# Designing a nanobody against a cupin barrel protein

The target is the Cupin 2 conserved barrel domain-containing protein from Luteipulveratus mongoliensis.

Target sequence: MDAFSSKGFQVAGVGKFEPAHVAVLTLGPDGLIGRHPAVGEQLLVVLTGSARVSGADGATAIVSPGRAVLWHADEEHETEAGSEGLTALVVEGPFEPAPGLR

Starting nanobody, numbered sequentially rather than by an antibody scheme: QVQLQESGGGLVQAGGSLRLSCAASGSISSISATGWYRQAPGKEREFVAGITYNGGTRYADSVKGRFTISRDNAKNTVYLQMNSLKPEDTAVYYCAVDRFGIIGSSGATVNGYVYWGQGTQVTVSS

All structures and changes in binding described here are computed predictions, not laboratory measurements.

## S32H and S106I

What happens when two serines of the starting nanobody, our first template, become larger residues? Predicted affinity is much lower. S32 in CDR1 hydrogen-bonds to the backbone of target P37, and S106 in CDR3 to that of target L32. The mutant has no reliable docking position. Small polar side chains may suit such close approaches to backbone, though either mutation could be responsible.

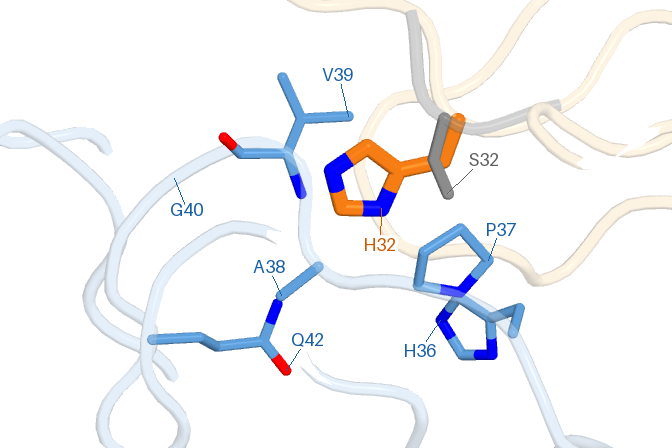
S32H near target H36, P37 and V39, with the old side chain gray, the new one orange and target residues blue. Here and below, any dashes link polar atoms that lie close in one sampled model; the text follows the consensus of the predictions, so the two can differ.

## G101Y and Y113G

Can CDR3 gain a tyrosine at one position and give one up at another? The exchange is predicted to impair binding severely, and the complex becomes uncertain. G101 only grazes target I33 and H36, but a ring may not fit there. Meanwhile, glycine at 113 removes the side chain that rests against target H21 and A23.

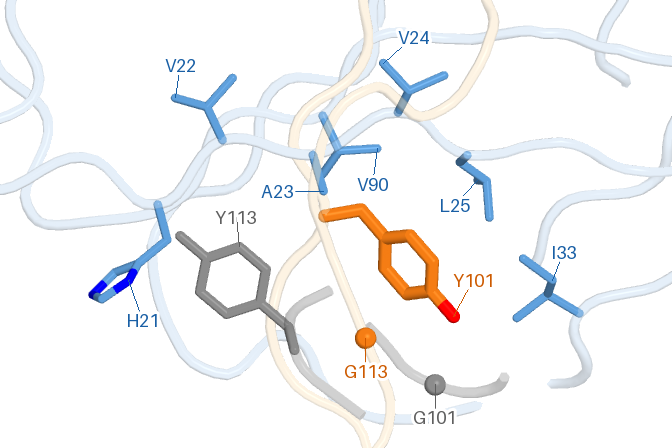
G101Y and Y113G overlaid on the template's pose, near target H21, A23 and I33.

## F100I and S106N

Will isoleucine do for phenylalanine in CDR3, alongside asparagine for serine? The modelled interface deteriorates sharply, leaving no dependable pose. F100 nestles among target A23, Q42, V90 and E92, and its backbone bonds to target H36. Branched isoleucine may fill that space poorly despite being hydrophobic. Asparagine could also disturb the bonds between S106 and target L32.

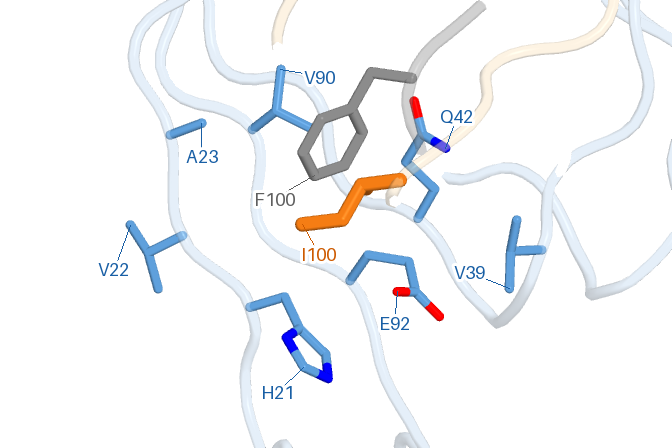
F100I overlaid on the template's pose, among target A23, Q42, V90 and E92.

## R99Q, T109N and V110A

How does CDR3 fare with these three substitutions? They are expected to reduce affinity greatly, and no convincing complex forms. R99 makes a salt bridge with target E92, hydrogen-bonds to target H21 and lies against H21 and V39. Neutral glutamine cannot preserve the charge pairing. The other mutations alter a stretch where T109 pairs backbones with target T26 and V110 skims target A23 to L25.

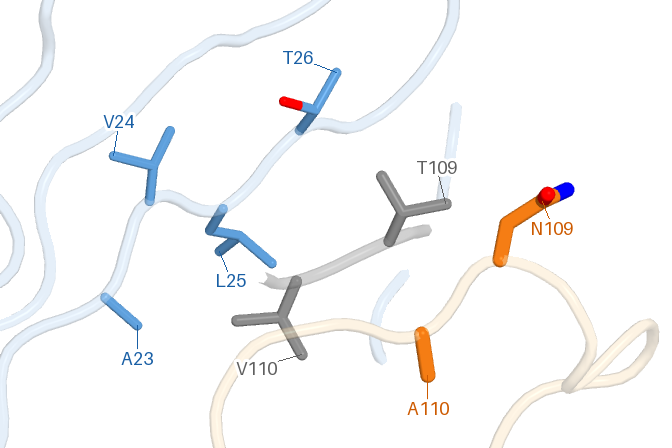
T109N and V110A overlaid on the template's pose, beside target A23 to T26.

## Y53S and G107K

What follows from shrinking a CDR2 tyrosine and giving a CDR3 glycine a long side chain? Predicted affinity is higher, and this mutant becomes the template.

Y53 lay against target P37 and V39 and hydrogen-bonded to D74 and the A38 backbone, whereas S53 hardly reaches P37. K107 keeps glycine's backbone bond to target G28, adds packing against G28 and G31, and bonds to the P29 backbone. Nearby, binder S105 takes over from S106 in bonding to target L32. Lysine's reach across this target loop plausibly helps, although the two mutations cannot be separated.

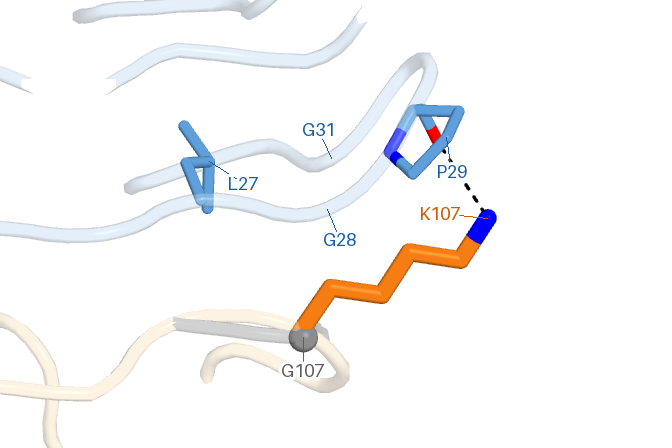
G107K beside target L27, G28, P29 and G31.

## S32R, S53V and V110W

Is there room for a larger residue in each CDR? The combination is predicted to impair binding badly, with no trustworthy pose. Arginine replaces the serine that bonds to the backbone of target P37. S53 only brushes that proline, and V110 only brushes target A23 and V24. Light contact need not mean spare room, so crowding is a possible cause.

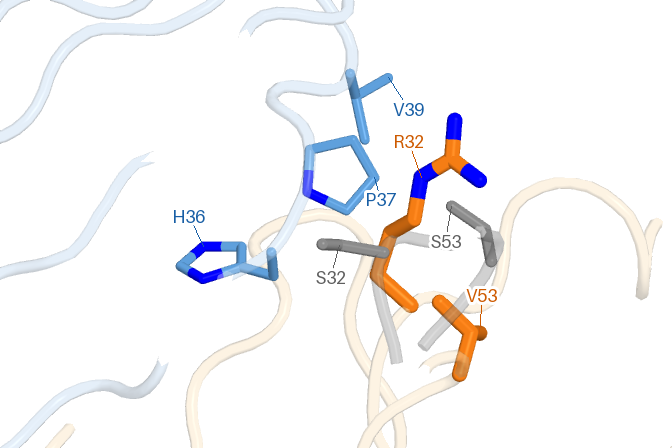
S32R and S53V near target H36, P37 and V39.

## S53D, A108P and Y113F

What about an acid in CDR2, with proline and phenylalanine in CDR3? Predicted affinity falls steeply, and the nanobody's placement is unresolved. Proline restricts the backbone where A108 meets target I33. Phenylalanine keeps the ring of Y113 but lacks its hydroxyl, the likely source of the template's bond to the target V22 backbone. Aspartate adds charge near target P37. Any of these could contribute.

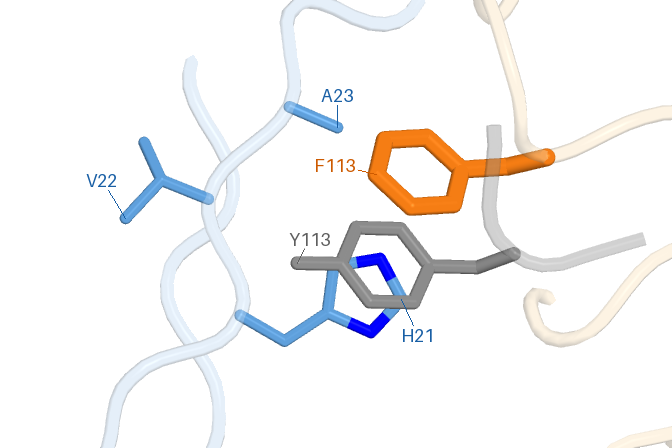
Y113F beside target H21, V22 and A23.

## K107G, A108S and Y113D

Suppose position 107 returns to glycine while 108 and 113 become serine and aspartate? The modelled interface deteriorates greatly. G107 makes no lasting contact, and S108 gives up target I33 for a faint touch on G28. D113 hydrogen-bonds to target H21 but loses the tyrosine's packing. The whole nanobody shifts, breaking the bond from its S32 to target P37 and moving its T52 toward target G34 and R35. This suggests that CDR3 helps position the other loops.

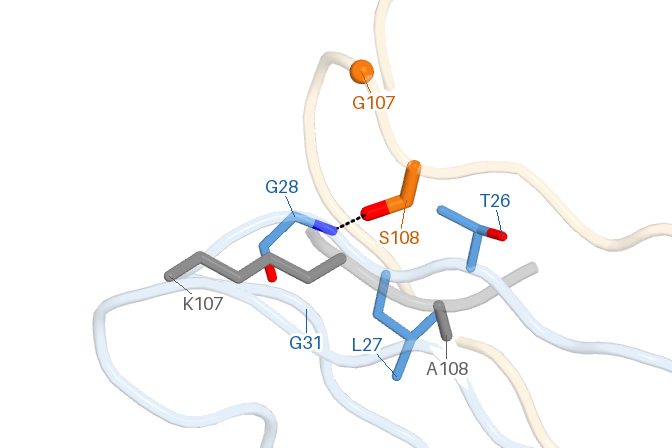
K107G and A108S near target T26, L27, G28 and G31, with the template overlaid on the new pose.

## N54F, K107G and T109N

How does the same reversion fare with phenylalanine in CDR2 and asparagine at 109? A large drop in affinity is expected, and docking is uncertain. N54 rests on target P37 and hydrogen-bonds to target E76, a bond that a phenyl ring cannot make. Glycine also removes lysine's reach toward target P29 and G31, while asparagine may disturb the backbone pairing with target T26.

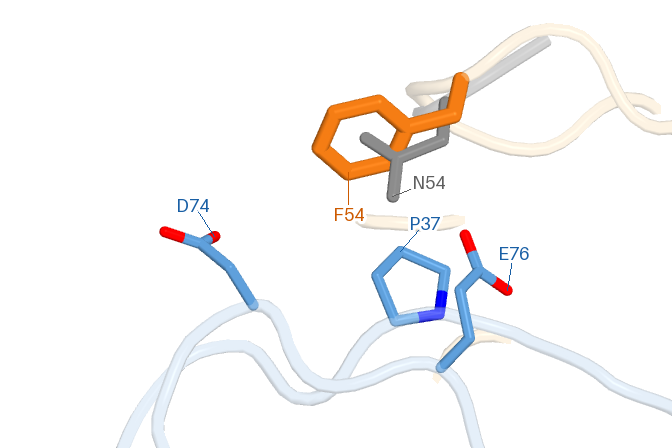
N54F overlaid on the template's pose, near target P37, D74 and E76.

## S32I, R58L and R99T

Can a serine and two arginines give way to less polar residues? Predicted affinity is far lower, with no credible binding position. S32 and CDR2's R58 bond to the target backbone at P37 and R35, which isoleucine and leucine side chains cannot do. Threonine at 99 forfeits the salt bridge to target E92. These combined polar losses probably explain the result.

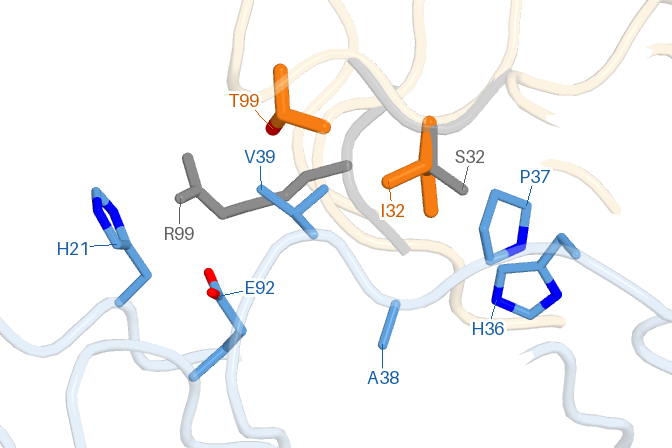
S32I and R99T overlaid on the template's pose, near target H21, P37, V39 and E92.

## R99S, G101R and Y113V

Could CDR3's arginine move two places along while its tyrosine becomes valine? This mutant is predicted to impair binding heavily and has no settled pose. An arginine at 101, where glycine sits near target I33 and H36, apparently does not make up for what is removed. Both R99 and Y113 cover target H21, and their shorter replacements probably leave it exposed.

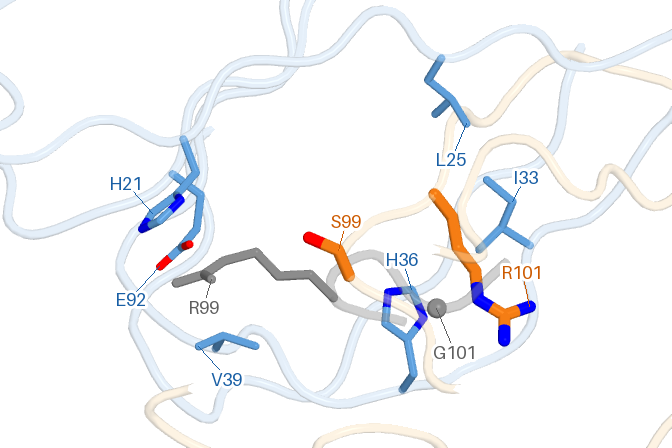
R99S and G101R overlaid on the template's pose, near target H21, I33, H36 and E92.

## G101R and I102R

What if R99 stays and two more arginines join it in CDR3? The modelled interface deteriorates drastically, and no reliable arrangement emerges. I102 packs against target I33, which G101 also grazes. Long, charged side chains are probably poor partners for this hydrophobic spot, and the clustered positive charges may distort the loop.

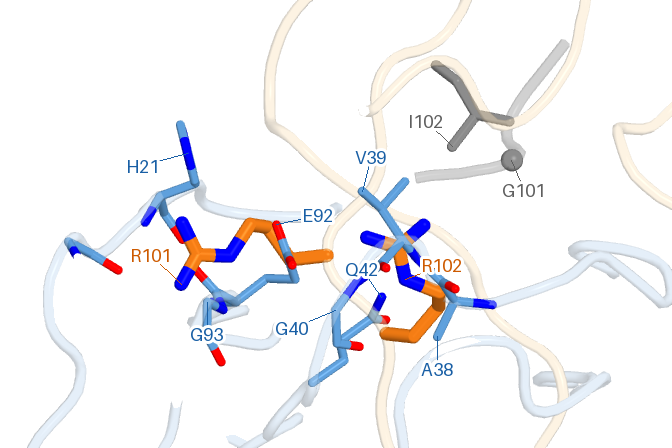
I102R and G101R overlaid on the template's pose, with target H21, V39, Q42 and E92.

## G56Y and Y113D

Does it matter if a tyrosine appears in CDR2 as one leaves CDR3? The pair is expected to reduce affinity. Y56 gains packing against target R35, where glycine had no steady contact. D113 touches and bonds to target H21 but loses A23 and V22, and binder R99 loses its bond to H21. The nanobody shifts much as in the earlier Y113D mutant, which points to that shared mutation without proving it responsible.

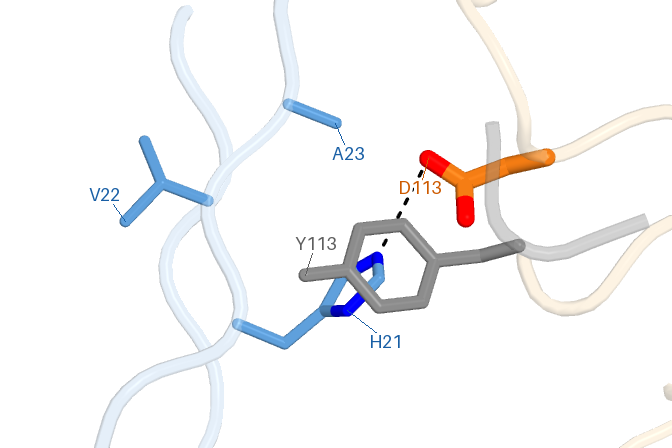
Y113D beside target H21, V22 and A23.

## F100H and V110I

How do a different ring and an extra methyl group affect CDR3? Predicted affinity is much lower, and the complex is poorly defined. Histidine is smaller and more polar than phenylalanine, so it may sit badly against target A23 and V90. V110 scarcely contacts target A23 and V24, which makes position 100 the likelier cause, although neither mutation is tested alone.

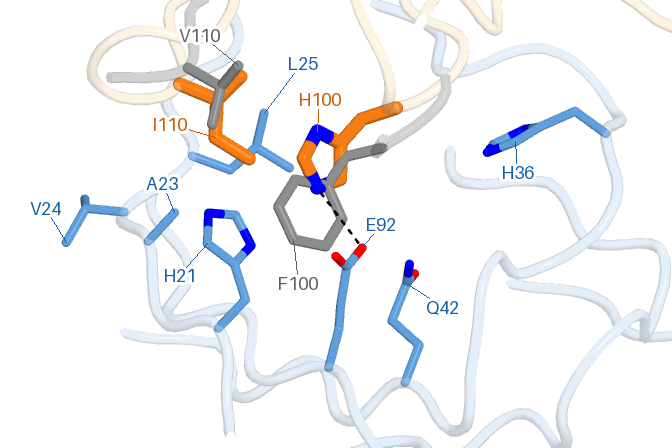
F100H and V110I near target A23, V24, Q42 and E92.

## S105P, N111A and Y113N

What do proline, alanine and asparagine do at these CDR3 positions? Together they are predicted to impair binding severely, leaving the pose in doubt. Proline has neither a hydroxyl nor a backbone NH to continue the bond from S105 to target L32. N111 has little contact with target V24 in this template, but Y113N removes the ring that covers target H21 and A23.

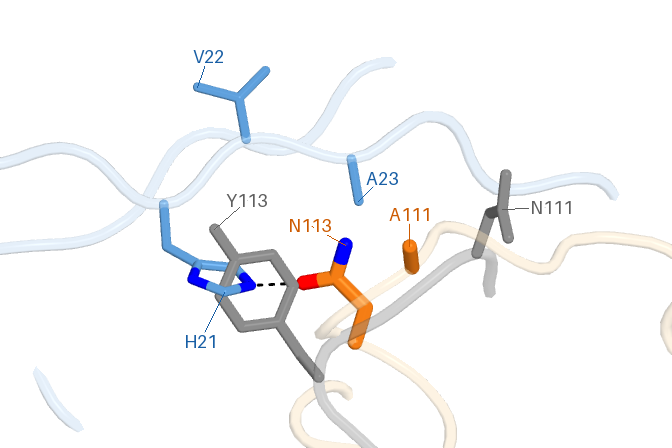
Y113N and N111A beside target H21, V22 and A23.

## R58I, A108I and T109I

Will three isoleucines suit CDR2 and CDR3? They are expected to reduce affinity substantially, and the mutant docks unreliably. R58I removes the side chain that bonds to the target R35 backbone. A108 already fits against target I33, and T109 pairs with target T26. Bulkier, branched neighbours might keep these backbones apart.

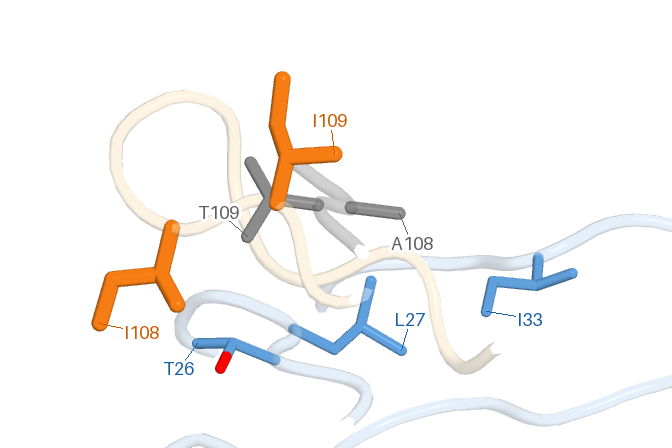
A108I and T109I overlaid on the template's pose, near target T26, L27 and I33.

## S29N, I31F and T109S

What comes of two CDR1 mutations combined with serine at 109? The modelled interface improves, and all three are carried into the new template.

N29 loses serine's faint contact with target V39, while F31 touches it as lightly as isoleucine did. S109 keeps the backbone bond to target T26. Around it, binder A108 regains target L27 and S106 takes back the L32 bond from S105, though K107 stops packing on target G28. The smaller serine may let CDR3 settle differently, but the mutated residues' own contacts do not explain the gain.

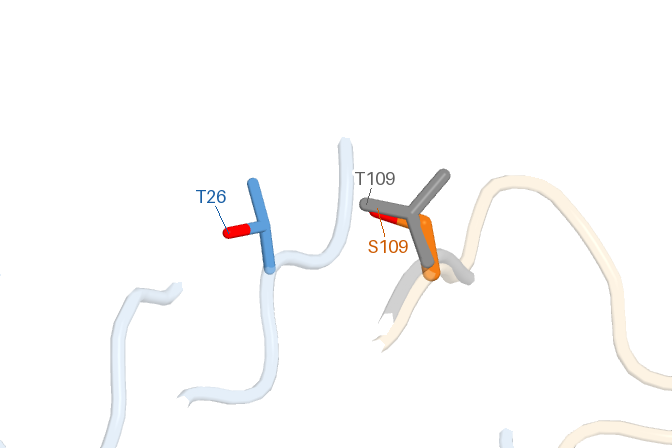
T109S beside target T26.

## K107G and S109N

How does this template respond to glycine at 107 and asparagine at 109? Predicted affinity is far lower. G107 retains the backbone bond to target G28 but loses P29 and G31. N109 no longer pairs with target T26, and binder N111 loses packing and a hydrogen bond at target V24. CDR3 seems to loosen along this strand, consistent with the poor predictions for both earlier mutants carrying N109.

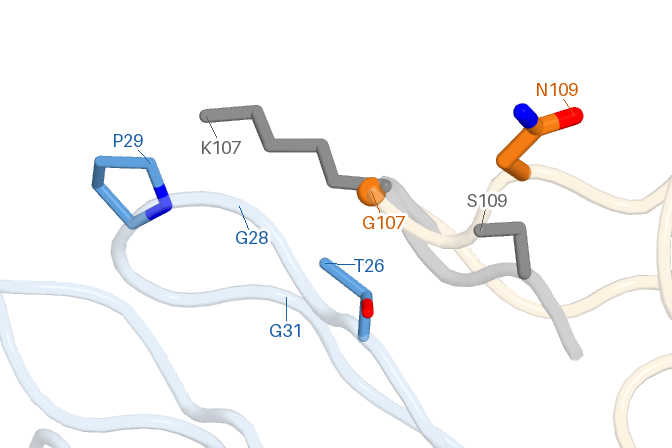
K107G and S109N near target T26, G28, P29 and G31.

## T52W and K107E

What results from a tryptophan in CDR2 and a charge reversal in CDR3? The modelled interface deteriorates markedly, so the template stands. Despite its size, W52 contacts only target H36, whereas threonine also reached P37. E107 merely skims target T26 to G28, and binder S106 and A108 lose their holds on target L32 and L27. Unlike lysine, glutamate's charged side chain cannot donate a hydrogen bond to a backbone carbonyl, which may account for part of the loss.

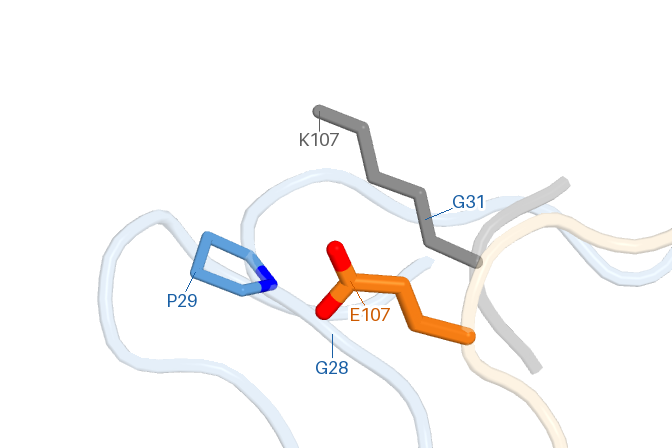
K107E near target G28, P29 and G31.

## What this target wants from a binder

The best design carries S29N, I31F, Y53S, G107K and T109S. Its predicted affinity is far higher than the starting nanobody's, and its interface is modelled with confidence.

Final sequence: QVQLQESGGGLVQAGGSLRLSCAASGSINSFSATGWYRQAPGKEREFVAGITSNGGTRYADSVKGRFTISRDNAKNTVYLQMNSLKPEDTAVYYCAVDRFGIIGSSKASVNGYVYWGQGTQVTVSS

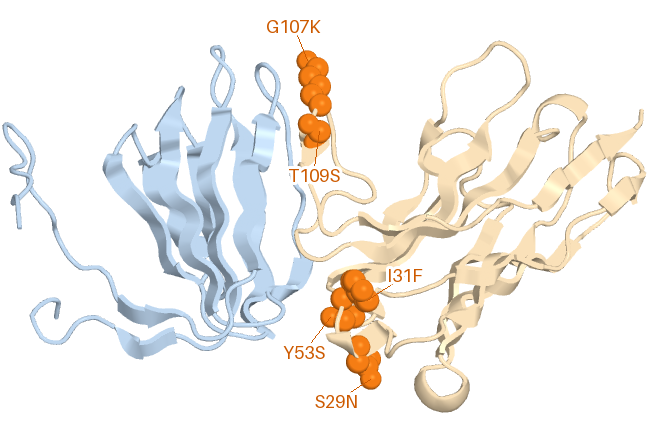
The final complex, with the target pale blue, the nanobody pale orange and side chains that differ from the start as orange spheres.

The predictions favor a CDR3 that runs along the target's backbone, with binder N111, S109, K107 and S106 bonding to target V24, T26, G28 and L32. They favor small residues at 106, 108 and 109, and lysine at 107 to reach target P29 and G31. Binder I102, S105 and A108 gather around target I33, while V110 rests on target L25.

The models also favor arginine at 99 opposite target E92, phenylalanine at 100 against target A23 and V90, and tyrosine at 113 over target H21 and A23. Outside CDR3, compact polar residues at 32, 52 and 54 surround target P37, and R58 bonds to the target R35 backbone. Position 53 can do without its tyrosine, at least alongside K107.

Because every mutant combines mutations, the cautions for single positions are inferences. The predictions argue against replacing R99, F100 or Y113, adding bulk at 32, 52 or 101, putting proline at 105 or 108, or placing glutamate at 107 or asparagine at 109.